The target is a quinol monooxygenase from the Terrabacteria group.

Target sequence: MNDTKNPYVTVLWEARAKAGREAEMKAFMTAAVTPSRNDLGNIDYEAHEVEGQPGTFIIYERWENRDALDRHLSAPGCRNWCLSS

Starting binder: MSEEEIVERVARYLKGMGKREGESNMIIVDENGYLYLLKINVLKFELIEMENKEIGKRFGEEIINFVLKNYNKDYSYEELKEKVKEILEEVK

Predicted structure:
Amino acid sequence: MNDTKNPYVTVLWEARAKAGREAEMKAFMTAAVTPSRNDLGNIDYEAHEVEGQPGTFIIYERWENRDALDRHLSAPGCRNWCLSS
Amino acid sequence: MSEEEIVERVARYLKGMGKREGESNMIIVDENGYLYLLKINVLKFELIEMENKEIGKRFGEEIINFVLKNYNKDYSYEELKEKVKEILEEVK
Repeated sequence: MNDTKNPYVTVLWEARAKAGREAEMKAFMTAAVTPSRNDLGNIDYEAHEVEGQPGTFIIYERWENRDALDRHLSAPGCRNWCLSS
Repeated sequence: MSEEEIVERVARYLKGMGKREGESNMIIVDENGYLYLLKINVLKFELIEMENKEIGKRFGEEIINFVLKNYNKDYSYEELKEKVKEILEEVK
């Protein structure tokens, strides 16, 4: 191959809710899927709750380039929840 | 960075993943094959840079795949070093 055909960025995000906040985490992660998939440059956004561990999520993401990922991560709603948890 | 150091740093990060409630971890493989290992709640990260861009890309992808498939498994640090070393050899 002469060039990279898909210069995407791949992300795995793992997050574990504080005890007693598992339902809040699930509601947040569930609500985040569609908007994230609609963000400019999103290729994949798949959220998985870990079997046997309520409130623990693993999100698999692919973005067209680093700028797309950085723009998504800079969104106030996403950052505020991750930092305040 | 030597391969031994790469294996040790990645294994240490993976061993620390998911250990405390309220923690968040993020693994990023960028388009240039750089592997970023982040602990978001303490704003720390490590950068794993490999000289070969294509090997770096495959390595980072396989580390993510390993976590997806094996998150629930309770590996020791030494077992994780073995697994990460196997991945590094496979992507060469």

All structures and binding outcomes here are computed predictions, and none has been measured.

## Position 36

Does glutamine in place of the binder's Tyr36 leave the target bound more firmly than the starting design does?

Prediction: Yes, more firmly.

On the binder's second strand, tyrosine only grazes the target's Arg66, whereas glutamine forms a hydrogen bond with it. A flexible amide probably meets the arginine more easily than a rigid ring does. This variant becomes the template, the best design so far, on which further changes are made.

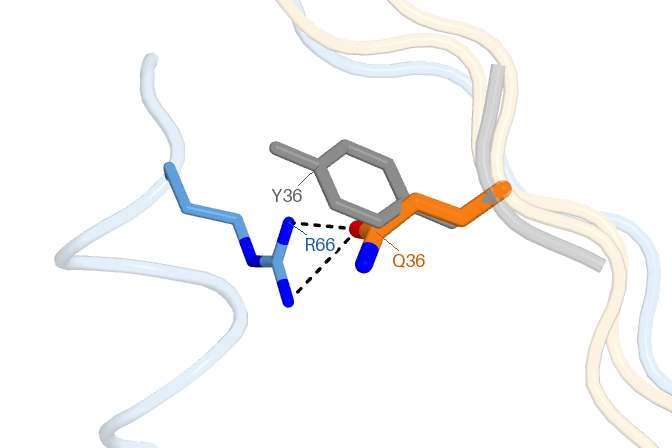
Glutamine in place of Tyr36 near the target's Arg66, with the old side chain gray, the new one orange and target residues blue. Only one of the repeated predictions is pictured each time, with dashes for its possible hydrogen bonds; the discussion ignores those that don't recur across predictions.

## Positions 28 and 29

Can I order valine in place of Ile28 and threonine in place of Val29 without worrying about losing binding?

Prediction: No, binding likely drops sharply.

Both sit on the binder's first strand, which pairs with a target strand. Ile28 rests against the target's Val11 and Leu69, but the shorter valine reaches only Val11. Thr29 keeps the backbone hydrogen bond to the target's Thr10. Elsewhere, the binder's Glu31 loses a bond to the target's Arg66 backbone, while its Ile40 gains contact with the target's Leu83. Poorer hydrophobic filling is a plausible cause, though neither change is tested alone.

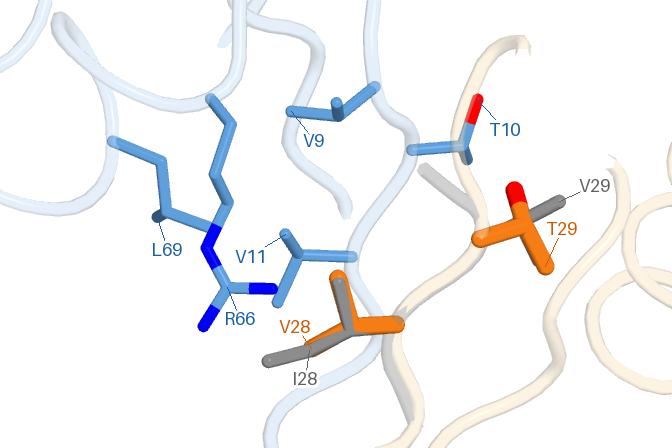
Valine in place of Ile28 and threonine in place of Val29, with target residues including Thr10, Val11 and Leu69.

## Positions 20 and 75

Is lysine in place of Arg20, together with phenylalanine in place of Tyr75, favourable or unfavourable for binding?

Prediction: Unfavourable.

Both positions lie in binder loops. Lysine, like arginine, merely brushes the target's Arg16, and neither ring at 75 makes lasting contact with the target. The contacts do not explain the loss.

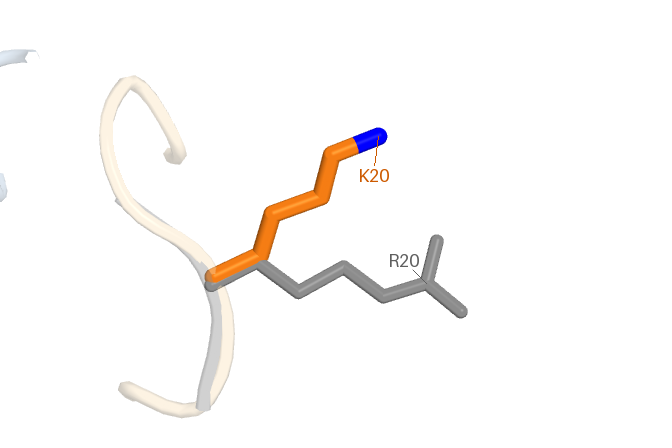
Lysine in place of Arg20, with no target residue close enough to be drawn.

## Positions 77 and 90

Do phenylalanine in place of Tyr77 and lysine in place of Glu90 help or hurt?

Prediction: They help.

Both are on the binder's third helix, with no steady target contact before or after. Elsewhere, the backbone of the binder's Gly18 gains a hydrogen bond to the target's Glu14, and its Ile40 settles against the target's Leu83. Removing a hydroxyl and reversing a charge may act indirectly, through the binder's fold or overall charge, but their effects cannot be separated. Both changes join Gln36 in the template.

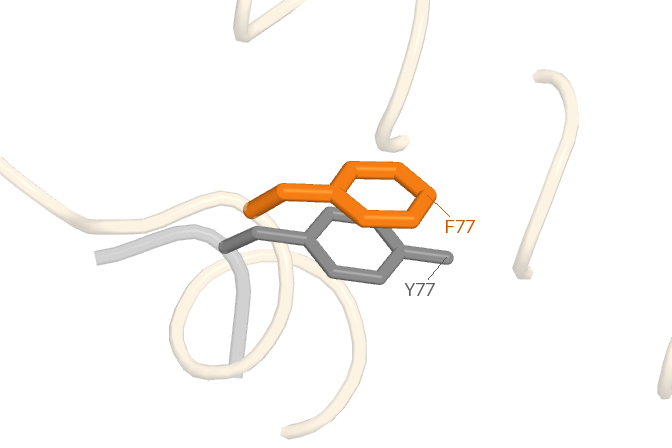
Phenylalanine in place of Tyr77, with no target residue near enough to appear.

## Position 27

I'm curious whether valine in place of Ile27 holds the target more firmly than the template does.

Prediction: No, about as firmly.

This first-strand residue bonds backbone to backbone with the target's Leu12, and valine does the same. Both side chains are beta-branched and suit a strand, which may explain the tolerance. The bond from the binder's Gly18 to the target's Glu14 disappears at no evident cost. The template keeps isoleucine.

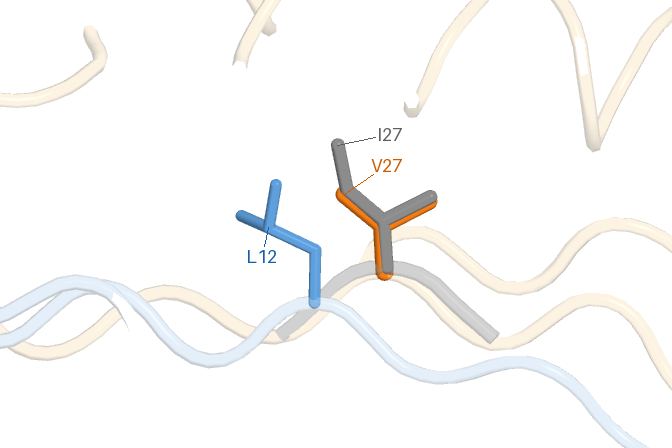
Valine in place of Ile27, beside the target's Leu12.

## Positions 26 and 57

Can I order valine in place of Met26 and tyrosine in place of Lys57 without risking binding?

Prediction: No, binding likely falls a long way.

From the first strand, Met26 nestles among the target's Val11, Trp13 and Leu73, while valine touches only Trp13. On the second helix, Tyr57 preserves the hydrogen bond to the target's Tyr8 backbone and leans on that residue instead of Asn6. New contacts from the binder's Ile27 and Val29 do not make up the difference. Losing methionine's long, pliable reach into a hydrophobic patch seems the likelier cause, although the tyrosine may contribute.

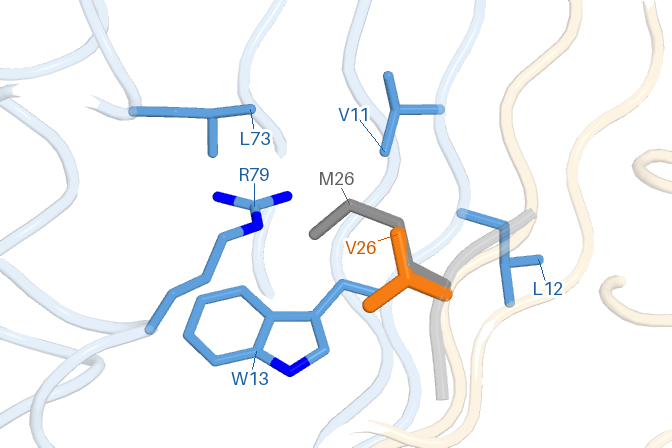
Valine in place of Met26, with target residues including Val11, Trp13 and Leu73.

## Position 29

State whether isoleucine in place of Val29 is favourable or unfavourable for binding.

Prediction: Neither; it looks neutral.

Isoleucine keeps the strand's backbone bond to the target's Thr10 and also presses against that residue. The extra touch brings no clear gain, suggesting that this position serves mainly through its backbone. Valine stays.

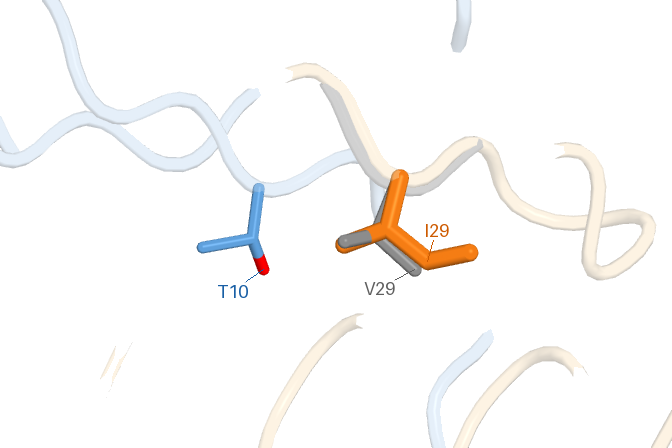
Isoleucine in place of Val29, next to the target's Thr10.

## Positions 18 and 25

Do leucine in place of Gly18 and serine in place of Asn25 help or hurt?

Prediction: They hurt badly.

In the loop before the first strand, the backbone of Gly18 hydrogen-bonds to the target's Glu14 and Arg16; leucine only skims Arg16. On the strand, serine retains the backbone pairing with Glu14 but lacks asparagine's additional bond to it. The binder's Glu21 also lets go of the target's Lys18 and Ala19, though other bonds to Arg16 form. Glycine may allow a loop shape that larger residues resist, and serine may be too short. Either could drive the loss.

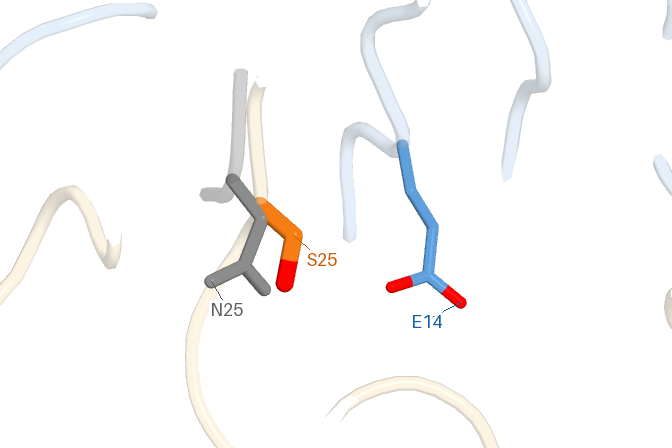
Serine in place of Asn25, with the target's Glu14.

## Position 23

Would aspartate in place of Glu23 leave the target bound more firmly than the template does?

Prediction: No, just about as firmly.

On the first strand, Glu23 puts a negative charge close to the target's Glu14. The shorter aspartate avoids that encounter and maintains the backbone bond to the target's Arg16. Since nothing clearly improves, the repulsion is probably mild, and glutamate remains.

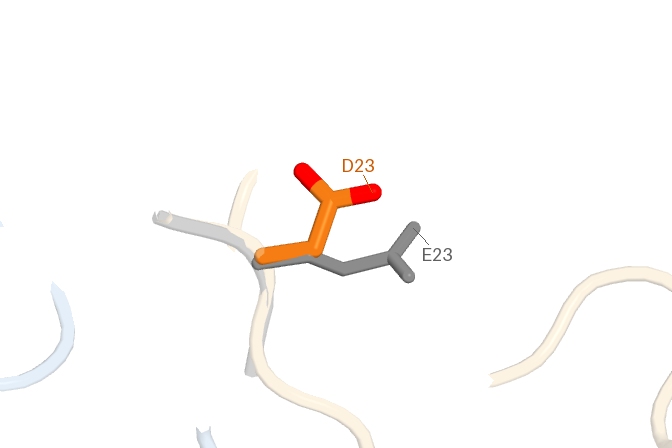
Aspartate in place of Glu23, with no target residue close enough to be shown.

## Position 20

Can I order asparagine in place of Arg20 without worrying about weaker binding?

Prediction: No, binding likely drops.

Either loop residue makes only glancing contact with the target's Arg16. The binder's Gly18 loses its bond to the target's Glu14, and its Ile40 leaves the target's Leu83. An indirect effect on the loop is possible, but the direct contacts offer no explanation.

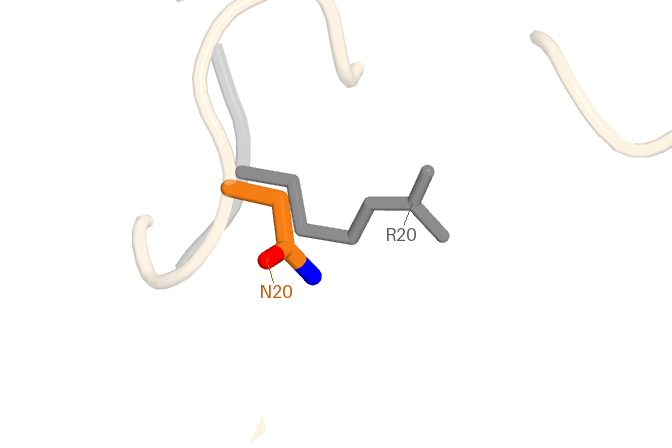
Asparagine in place of Arg20, with no target residue near enough to be drawn.

## Position 71

State whether tryptophan in place of Tyr71 is favourable or unfavourable for binding.

Prediction: Unfavourable.

In the loop after the second helix, Tyr71 lies against the target's Glu14, Val50, Thr56 and Ile58 and hydrogen-bonds to Glu14. Tryptophan gives up that bond and the Thr56 contact. The binder's Met17 and Gly18 also lose Glu14, and its Asn72 loses a bond to the target's Glu51 backbone. The site appears to suit tyrosine's smaller ring and polar tip.

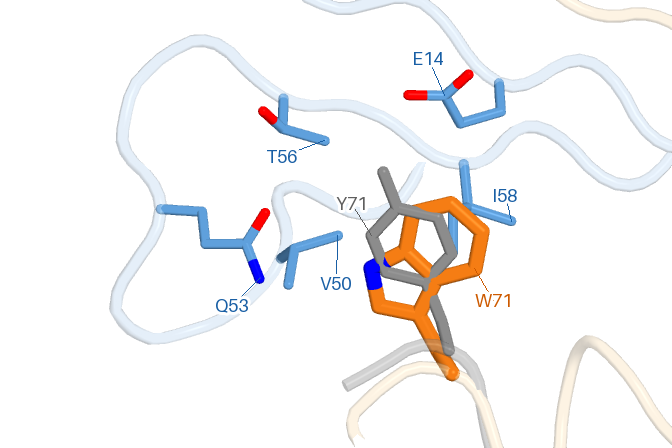
Tryptophan in place of Tyr71, with target residues including Glu14, Val50, Thr56 and Ile58.

## Positions 21 and 28

Do leucine in place of Glu21 and tyrosine in place of Ile28 help or hurt?

Prediction: They hurt.

From its loop, Glu21 lies along the target's Arg16, Lys18 and Ala19 and bonds to the Ala19 backbone. Leucine retains only a touch on Ala19. Tyr28 keeps the target's Val11 and Leu69 and extends to Arg66, but the binder's Glu31 and Gln36 lose their bonds to Arg66, and its Met26 loses the target's Leu73. The ring may crowd its neighbours, or the basic patch may prefer an acidic partner; this pair cannot tell us which.

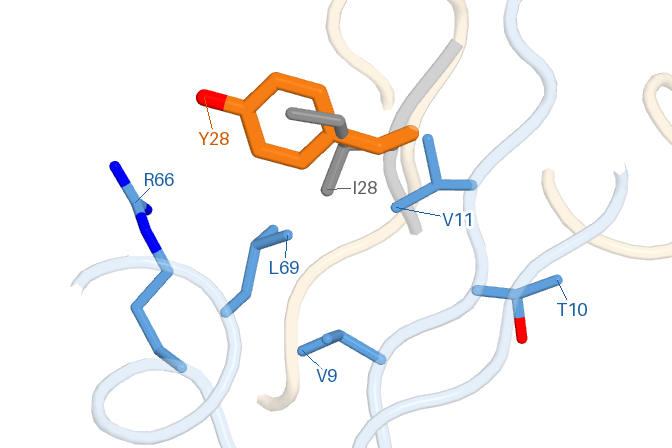
Tyrosine in place of Ile28, with target residues including Val11, Arg66 and Leu69.

## Positions 18 and 71

I'm curious whether lysine in place of Gly18, with tryptophan in place of Tyr71, grips the target more firmly than the template does.

Prediction: No, less firmly.

Lys18 keeps the loop's backbone bond to the target's Arg16 but not to Glu14. Trp71 rests on the target's His48, Val50 and Ile58, away from Glu14 and Thr56. The binder's Gly22 and Asn72 also lose hydrogen bonds. Tryptophan alone is already predicted to weaken binding, so the lysine's share is uncertain.

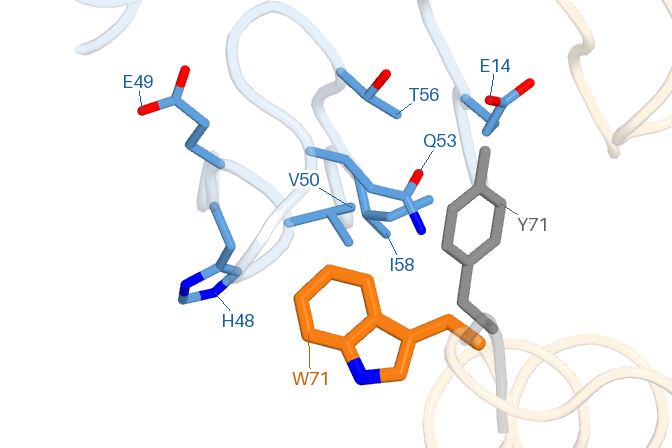
Tryptophan in place of Tyr71, with target residues including Glu14, His48, Val50 and Ile58.

## Positions 20 and 36

Can I order glutamate in place of Arg20 and tyrosine in place of Gln36 without losing binding?

Prediction: Yes, binding should hold steady.

Glu20 stays on the fringe of the target's Arg16, and restoring tyrosine removes the hydrogen bond to the target's Arg66. Given glutamine's earlier advantage, glutamate may be offsetting a loss, perhaps through attraction to nearby positive charges, but no salt bridge appears to confirm this. The template is unchanged.

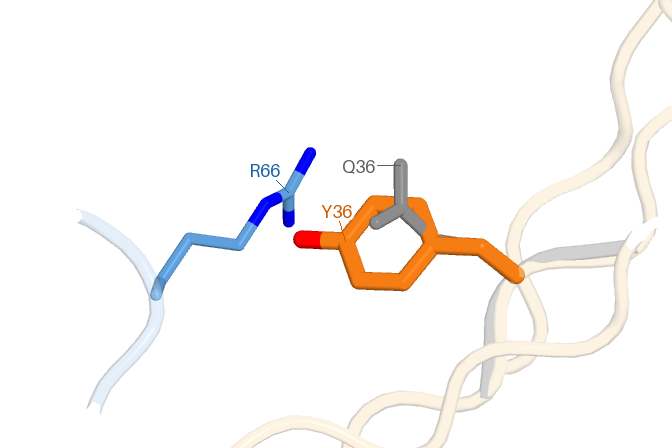
Tyrosine in place of Gln36, near the target's Arg66.

## Positions 36 and 61

Is glutamate in place of Gln36, combined with asparagine in place of Glu61, favourable or unfavourable for binding?

Prediction: Neither; the pair looks neutral.

Glu36 turns the hydrogen bond with the target's Arg66 into a salt bridge. On the second helix, Asn61 still bonds to the target's Thr10 but no longer lies snugly against it. A gain and a loss may cancel, or both changes may matter little. Neither is carried forward.

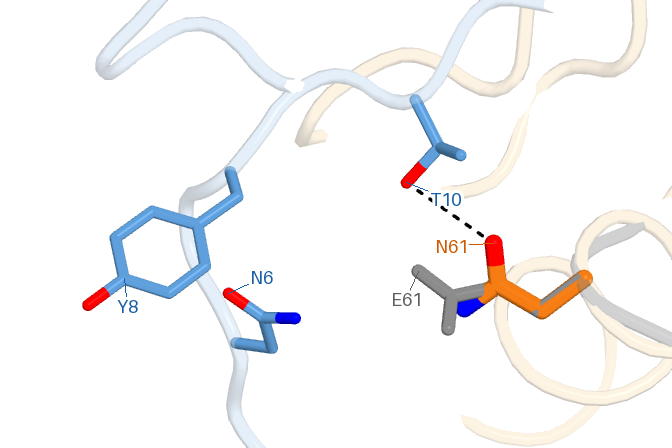
Asparagine in place of Glu61, with the target's Asn6, Tyr8 and Thr10.

## Position 31

Does alanine in place of Glu31 help or hurt?

Prediction: Neither.

In the loop after the first strand, alanine preserves contact with the target's Pro7 but cannot make glutamate's hydrogen bond to the target's Arg66 backbone. That bond seems dispensable, perhaps because water can satisfy the same groups. The template keeps glutamate.

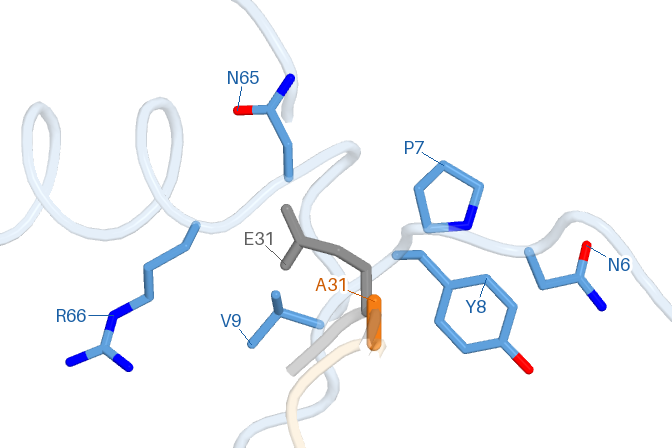
Alanine in place of Glu31, with target residues including Pro7 and Arg66.

## What the predictions favor

The best design has glutamine in place of Tyr36, phenylalanine in place of Tyr77 and lysine in place of Glu90, and is predicted to bind far better than the starting design.

Final binder: MSEEEIVERVARYLKGMGKREGESNMIIVDENGYLQLLKINVLKFELIEMENKEIGKRFGEEIINFVLKNYNKDYSFEELKEKVKEILEKVK

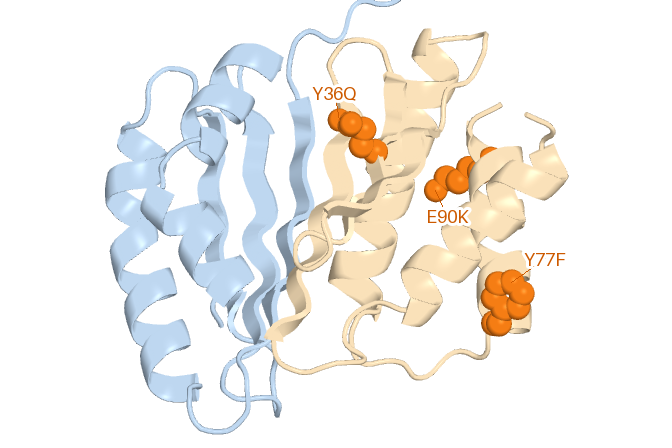
The whole final complex, with the target pale blue, the binder pale orange and side chains that differ from the start as orange spheres.

The predictions favor a binder strand, residues 22 to 29, paired with the target's backbone from Thr10 to Arg16. Valine and isoleucine both serve at binder positions 27 and 29. Flexible, hydrophobic Met26 and medium-sized, branched Ile28 cover the target's Val11, Trp13, Leu69 and Leu73. The binder's Ile64, Val67 and Leu68, never varied, add hydrophobic cover around the target's Leu12.

Around the target's Glu14 to Ala19, the models favor retaining the binder's Gly18, Glu21, Asn25 and especially Tyr71, whose ring and hydroxyl both appear useful. A hydrogen-bond acceptor such as glutamine at binder position 36 suits the target's Arg66. The binder's Phe77 and Lys90 are favored as a pair, despite making no steady target contact.

In the binder, the predictions argue against tryptophan at 71 and asparagine at 20. They also caution against shortening 25, 26 or 28, placing a ring at 28, enlarging Gly18 or making 21 hydrophobic, although those changes appear only in pairs. An added contact does not by itself promise better predicted binding.